The starting design was a 67-residue minibinder with two helices, and it had no settled place on its target, a GAF domain-containing protein from Comamonadaceae. The two chains could be modelled together, but their arrangement was too uncertain to say which residues met. Every structure and binding outcome described here was computed, not measured.

Target sequence: MHDYDQLSEHLKRGGLEAGLKFLNQRVDHRFTAIYRLEDMVLHNVELIDKVDDDFDRSGLQSVPMGDSFCQFVLRDGFFRTSRTTGMEVLNGHPYQSVLESYVGLPLMSAPDKMFGTLCHFDFGEQPLTDEEFEFLQRAARLLPRYLQG

Starting binder sequence: SPSPKLKQILRDLIVGMKQTLDRIAAEIAEMKKNLGKSVTEDELLAAQQQYELMEMILQSIKKMLAQ

A model of the two together, with the target as the first chain:
Amino acid sequence: MHDYDQLSEHLKRGGLEAGLKFLNQRVDHRFTAIYRLEDMVLHNVELIDKVDDDFDRSGLQSVPMGDSFCQFVLRDGFFRTSRTTGMEVLNGHPYQSVLESYVGLPLMSAPDKMFGTLCHFDFGEQPLTDEEFEFLQRAARLLPRYLQG
Amino acid sequence: SPSPKLKQILRDLIVGMKQTLDRIAAEIAEMKKNLGKSVTEDELLAAQQQYELMEMILQSIKKMLAQ
Repeated sequence: MHDYDQLSEHLKRGGLEAGLKFLNQRVDHRFTAIYRLEDMVLHNVELIDKVDDDFDRSGLQSVPMGDSFCQFVLRDGFFRTSRTTGMEVLNGHPYQSVLESYVGLPLMSAPDKMFGTLCHFDFGEQPLTDEEFEFLQRAARLLPRYLQG
Repeated sequence: SPSPKLKQILRDLIVGMKQTLDRIAAEIAEMKKNLGKSVTEDELLAAQQQYELMEMILQSIKKMLAQ
């Protein structure tokens, strides 16, 4: 099975939604999303919720970078945690103990142009293997071909 | 053009990113000393790729600051 080739086929046939559904089905995290970074605000481009297609997304549509875990993605090149509760670096963060698990990676549309982020997240604790993280890194290098702007 | 407040946020982010780059560079230097012992070629390559990615992000943020 060639998971990278399957992702590419989903993206070709069904665009970002199909590609993100494929990524989401590989993990236990409830959500998989792409955000566009514009003037230090993250705007949702696509969001998969494997539990509730009618989930009210209003709180996830636009998030200032300082209120998101994306600030750590930018600072460190990635951010991953299976539990935000008790993390001192997150003390005072509005999503600590609200989103317990998160993995985020930068999406680069050109060598010096950041589009935004690719992430999985959940209200509950969810583990992520190193092997799946490495696959997500490869996915993050492929996805910009299907993004505009 | 970014507002004065946004410009300050970008400057603060750039400072943090440069500190991250410095830490990764120091880690890579130490890894090179231990290559073939406690450090594999794949581990060194991954650290180098992380450094390059961080440099790309930094350049993107600098462009936002400059407009």

Each variant was made from the current lead, meaning the best design up to that point, and compared with it.

## Variant 1: L53R

Introduced into the starting design, L53R produced a loss in predicted binding. The edit replaced a hydrophobic leucine in the binder's second helix with a long, positively charged side chain. Neither design docked reliably, so no particular contact could be blamed, and the start remained the current lead.

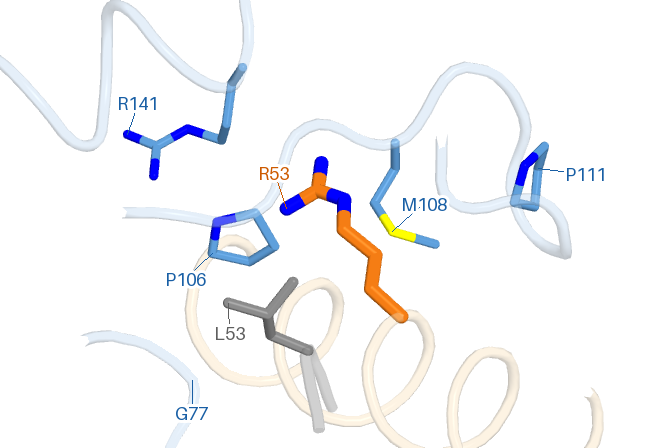
The L53R edit near target G77, P106, M108, P111 and R141, with the old side chain in gray, the new one in orange and target residues in blue. Dashes in these pictures mark polar contacts in a single prediction; the description keeps to bonds found in a majority of the models.

## Variant 2: M56F

With the current lead as the baseline, M56F lowered predicted affinity. Both side chains are hydrophobic, but methionine can bend around its neighbors, whereas phenylalanine brings a rigid ring to the second helix. The binder's placement stayed too uncertain to show whether that mattered, and M56 was kept.

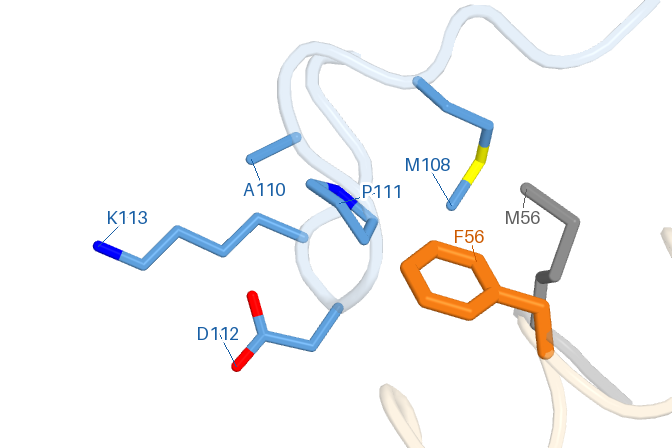
The M56F edit with target M108, A110, P111, D112 and K113.

## Variant 3: I57Y

Owing to I57Y, the modelled complex weakened. A branched aliphatic residue in the second helix became a larger aromatic one with a hydroxyl at its tip. There were no dependable contacts to explain the loss, and the edit was dropped.

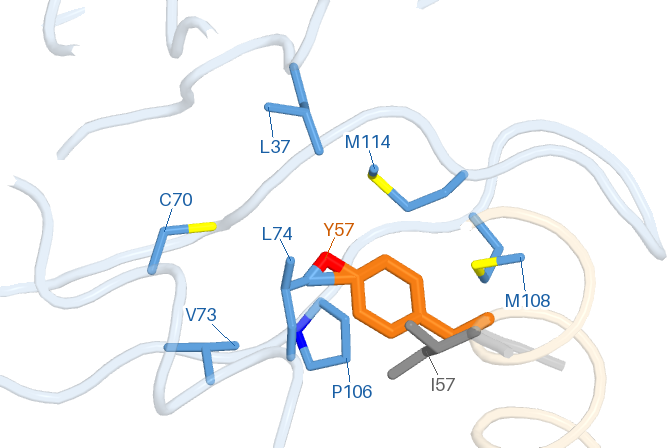
The I57Y edit among target residues including V73, L74, P106 and M114.

## Variant 4: M54Y

Introducing M54Y brought a decline in predicted binding. Tyrosine is broader and less flexible than methionine, so bulk may have been unwelcome at this second-helix position, although the unresolved interface could not confirm that. The current lead was unchanged.

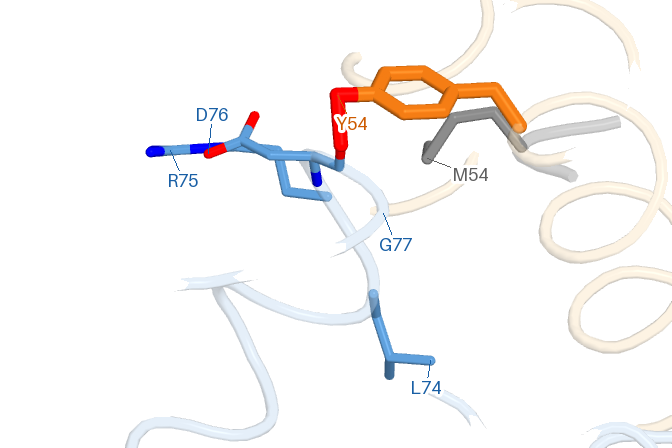
The M54Y edit beside target L74, R75, D76 and G77.

## Variant 5: I57T

Made in the current lead, I57T produced a loss in computed binding. Threonine preserved isoleucine's branching next to the backbone but was smaller and more polar. The binder still lacked a clear orientation, and with neither tyrosine nor threonine helping, I57 stayed.

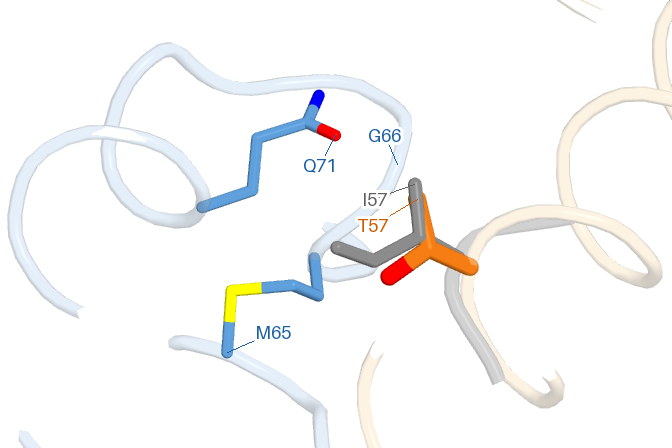
The I57T edit near target M65, G66 and Q71, with the old binder laid onto the new pose.

## Variant 6: L53I

Relative to the current lead, L53I lowered expected affinity. Isoleucine matches leucine in size but branches closer to the backbone, which helices generally accommodate less well. No trustworthy interface emerged to tie that difference to the result, and the edit was set aside.

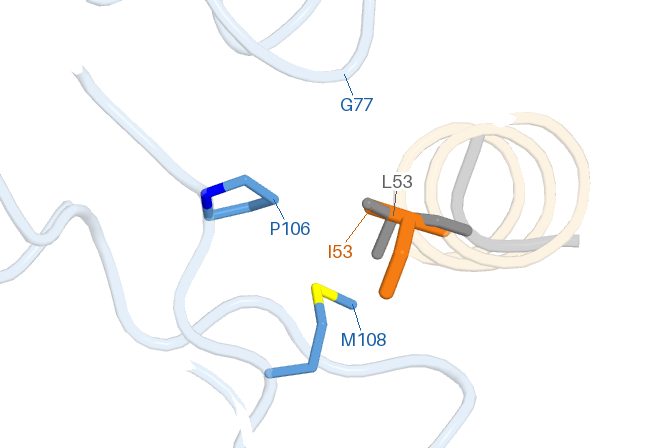
The L53I edit with target G77, P106 and M108.

## Variant 7: T20E

As a result of T20E, the predicted complex weakened. In the binder's first helix, a short side chain able to donate and accept hydrogen bonds gave way to a longer, negatively charged one. Its partners could not be assigned in either model, and T20 was retained.

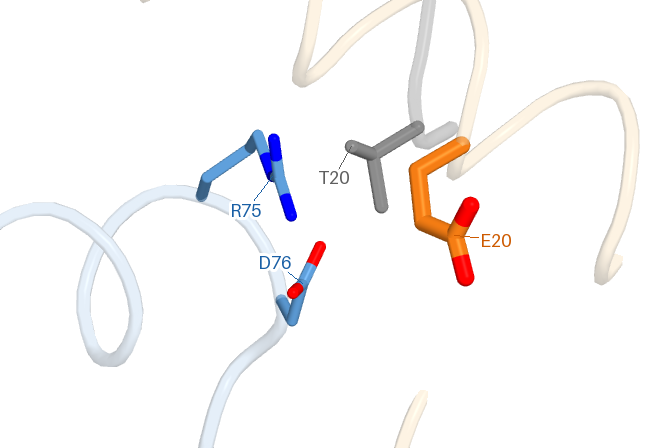
The T20E edit beside target R75 and D76.

## Variant 8: S60E

Introducing S60E led to a decline in modelled binding. Glutamate needs more room than serine and is costly to bury, and either property might have counted against it in the second helix. The docking remained too ambiguous to tell, and S60 was kept.

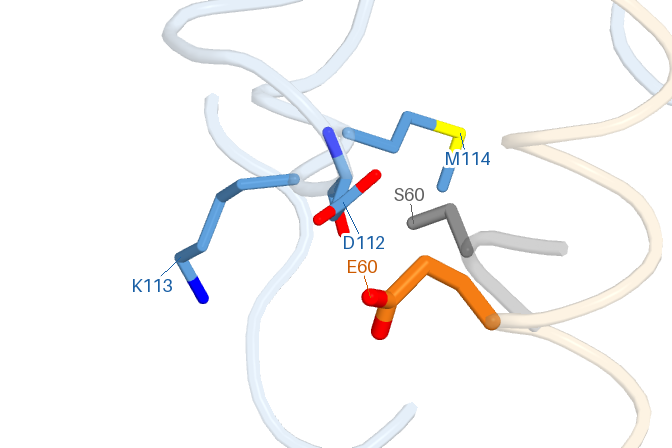
The S60E edit with target D112, K113 and M114.

## Variant 9: I61L

Placed in the current lead, I61L produced a loss in predicted binding. The edit only moved a branch point in a hydrophobic side chain late in the second helix. Without a reliable binding geometry the loss went unexplained, and I61 stayed.

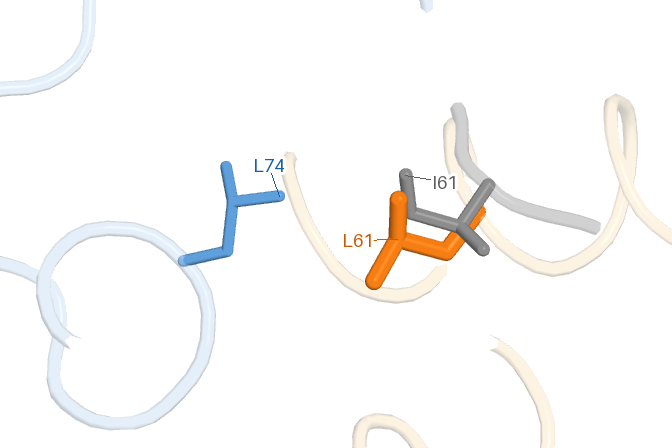
The I61L edit next to target L74.

## Variant 10: Q50T

Against the current lead, Q50T lowered computed affinity. This second-helix position remained polar but exchanged glutamine's long amide for a short, branched side chain. Neither model defined the interface well enough to supply a cause, and the edit was discarded.

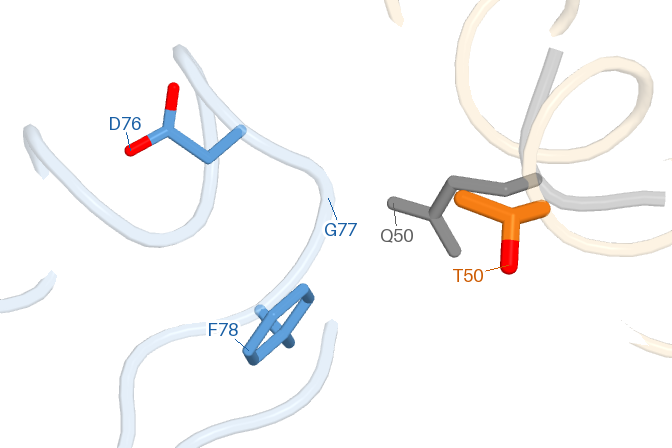
The Q50T edit with target D76, G77 and F78.

## Variant 11: M54F

Owing to M54F, the modelled complex weakened, and its arrangement stayed uncertain. Phenylalanine lacks tyrosine's hydroxyl, so the two losses at this position suggested that their shared aromatic ring was the difficulty. The start remained the current lead.

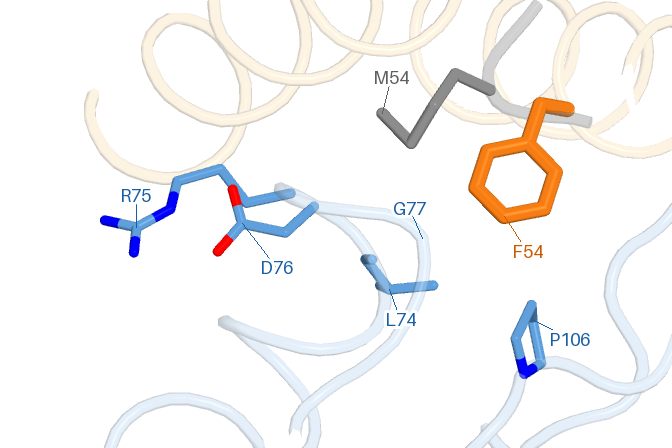
The M54F edit near target L74, R75, D76, G77 and P106.

## Variant 12: L53W

Introducing L53W gave a decline in expected binding. Leucine had now fared better than a charged residue, its own isomer and a large aromatic. That hinted at a preference for its shape, though no firm contacts backed the idea, and L53 was kept.

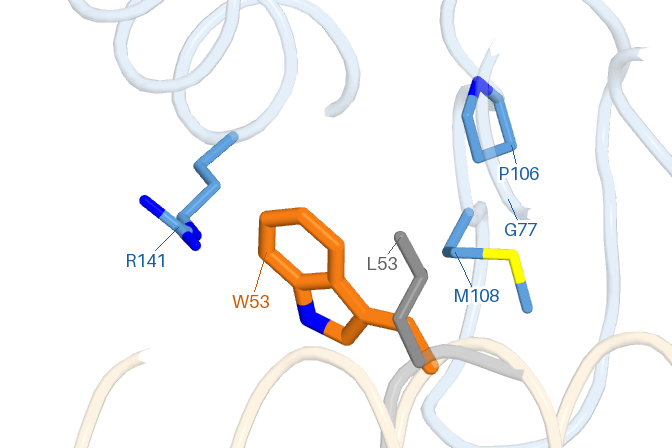
The L53W edit with target G77, P106, M108 and R141.

## Variant 13: M54N

Introduced into the current lead, M54N produced a large gain in predicted binding. The binder now took up a well-defined position, in which N54 formed a hydrogen bond to the backbone of target D76.

An exposed stretch of backbone offers polar groups that a compact amide can pair with. This probably explains why asparagine suited a spot where methionine, phenylalanine and tyrosine, all larger and more hydrophobic, had done less well. The variant became the current lead.

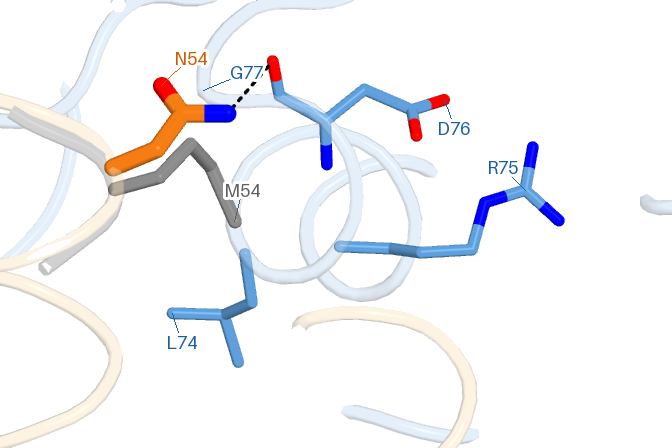
The M54N edit beside target L74, R75, D76 and G77.

## Variant 14: Q50S

With the M54N lead as the baseline, Q50S sharply lowered predicted affinity. Binder Q50, one helical turn from N54, had only grazed target D76, G77, F78 and Q137, and the shorter serine made no consistent contact at all.

Binder N54 picked up a hydrogen bond to the backbone of target G77, but that evidently did not compensate. Since threonine had also lost ground here, glutamine's reach may matter, although such light contacts hardly account for the size of the drop. Q50 was retained.

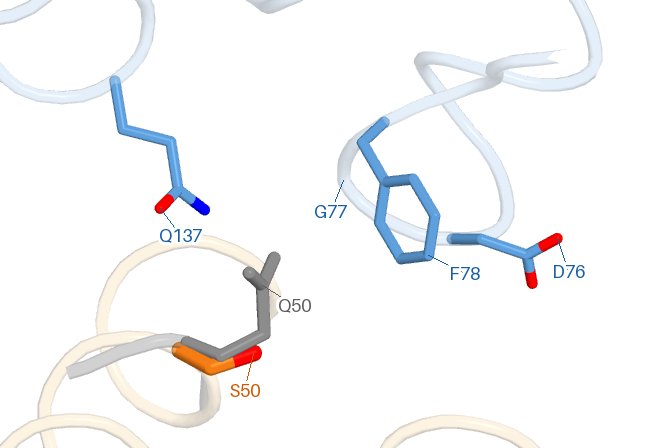
The Q50S edit with target D76, G77, F78 and Q137.

## Variant 15: L6E

Owing to L6E, the modelled complex strengthened. Near the start of the first helix, leucine had rested against target M40. Glutamate preserved that contact, and binder I9 now met M40 as well.

Glutamate's methylene groups can lie against a hydrophobic neighbor while its charged tip stays in water. The gain may have come from a small adjustment of the helix around M40, since no new salt bridge appeared. L6E joined M54N in the current lead.

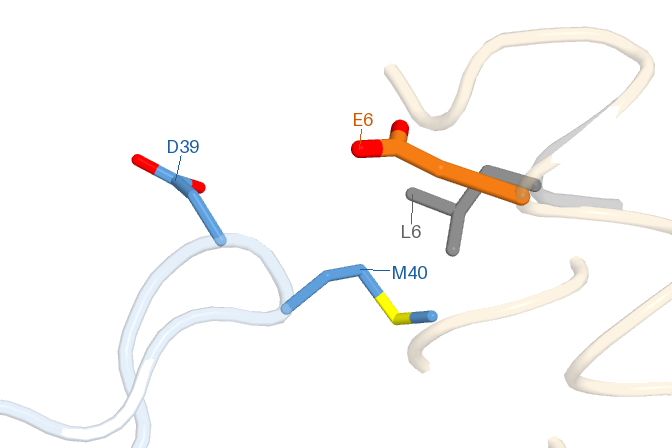
The L6E edit next to target D39 and M40.

## Variant 16: M17N

Introducing M17N brought an improvement in predicted binding. In the first helix, methionine had lain against target L74 and R75, whereas asparagine formed a hydrogen bond to the backbone of L74. As at position 54, a short amide seemed to suit the target's main chain better than methionine did.

Other contacts shifted too, so the new bond may not have been the whole reason. Binder L13 gained packing against target M65 and Q71, binder M64 moved from target M40 to L37, and binder I9 lost its contact with M40. The edit was carried forward.

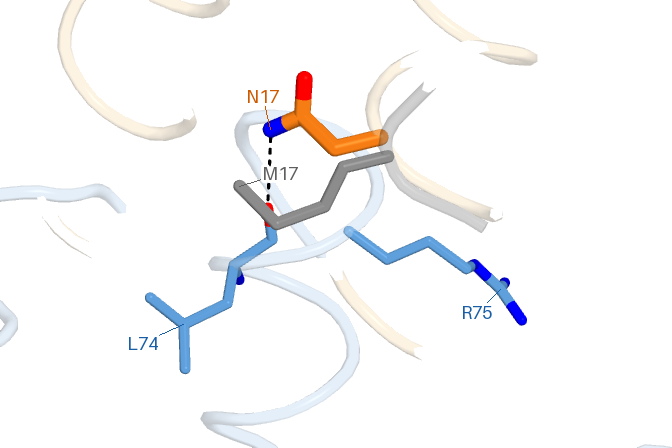
The M17N edit beside target L74 and R75.

## Variant 17: L13Y

Added to the current lead, L13Y produced a large loss in predicted binding. This first-helix leucine had nestled among target M65, Q71, L74 and R75. Tyrosine still reached M65, Q71 and L74 but no longer touched R75. Its long, flat ring probably fitted the patch less well than a compact aliphatic side chain, and L13 was kept.

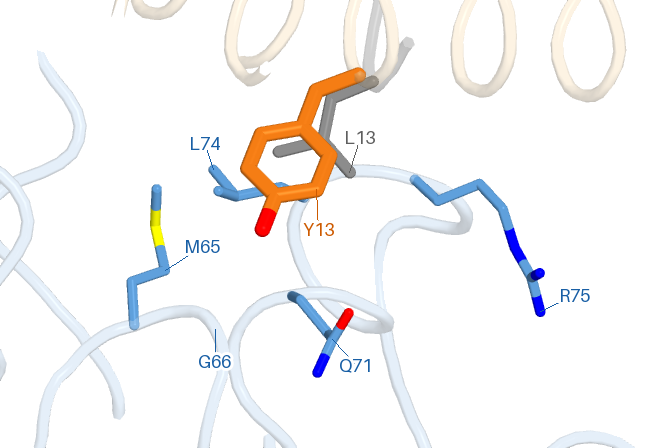
The L13Y edit among target M65, G66, Q71, L74 and R75.

## The resulting design

The best design overall carried L6E, M17N and M54N. It was predicted to bind far better than the start, with a confidently modelled interface.

Final binder sequence: SPSPKEKQILRDLIVGNKQTLDRIAAEIAEMKKNLGKSVTEDELLAAQQQYELNEMILQSIKKMLAQ

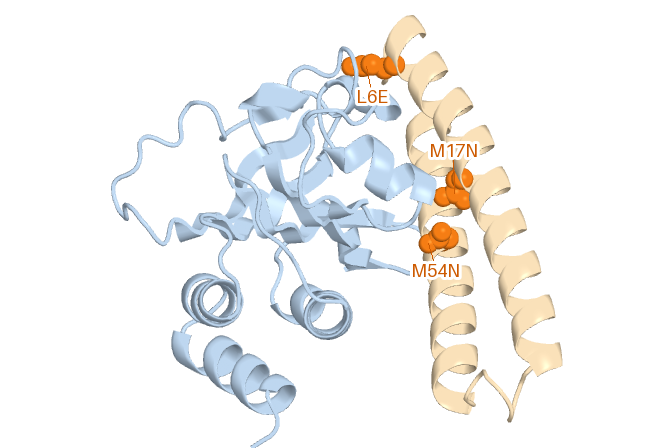
The whole final complex, with the target in pale blue, the binder in pale orange and the side chains that differ from the start as orange spheres.

The predictions favor polar partners for the target's L74 to D76 stretch. Binder N17 and N54 hydrogen-bonded to the backbone of L74 and D76, respectively. Binder T20 bonded to the R75 backbone and to D76, while binder R23 formed a salt bridge with D76.

Around those bonds, the models favor aliphatic side chains and methionine. Binder L13, I57 and I61 gathered on target L74, with I57 also reaching P106 and M114. Binder L53 and M56 together covered target P106, M108 and P111. Binder L10 met target M40 and binder M64 met target L37, while at position 6 glutamate was preferred to leucine beside M40.

Toward target D112 to M114, the favored residues are polar again. The binder's small S60 hydrogen-bonded to the M114 backbone, its Q59 lay against D112, and its K63 paired with that residue's charge.

The predictions argue against tyrosine at binder position 13 and against shortening Q50. With less structural support, they also discourage aromatic rings at 53, 54, 56 and 57, glutamate at 20 or 60, arginine at 53, threonine at 57, and even swapping leucine and isoleucine at 53 or 61. Overall, they favor short amides facing the target's exposed backbone, flanked by closely fitted, nonaromatic hydrophobic side chains.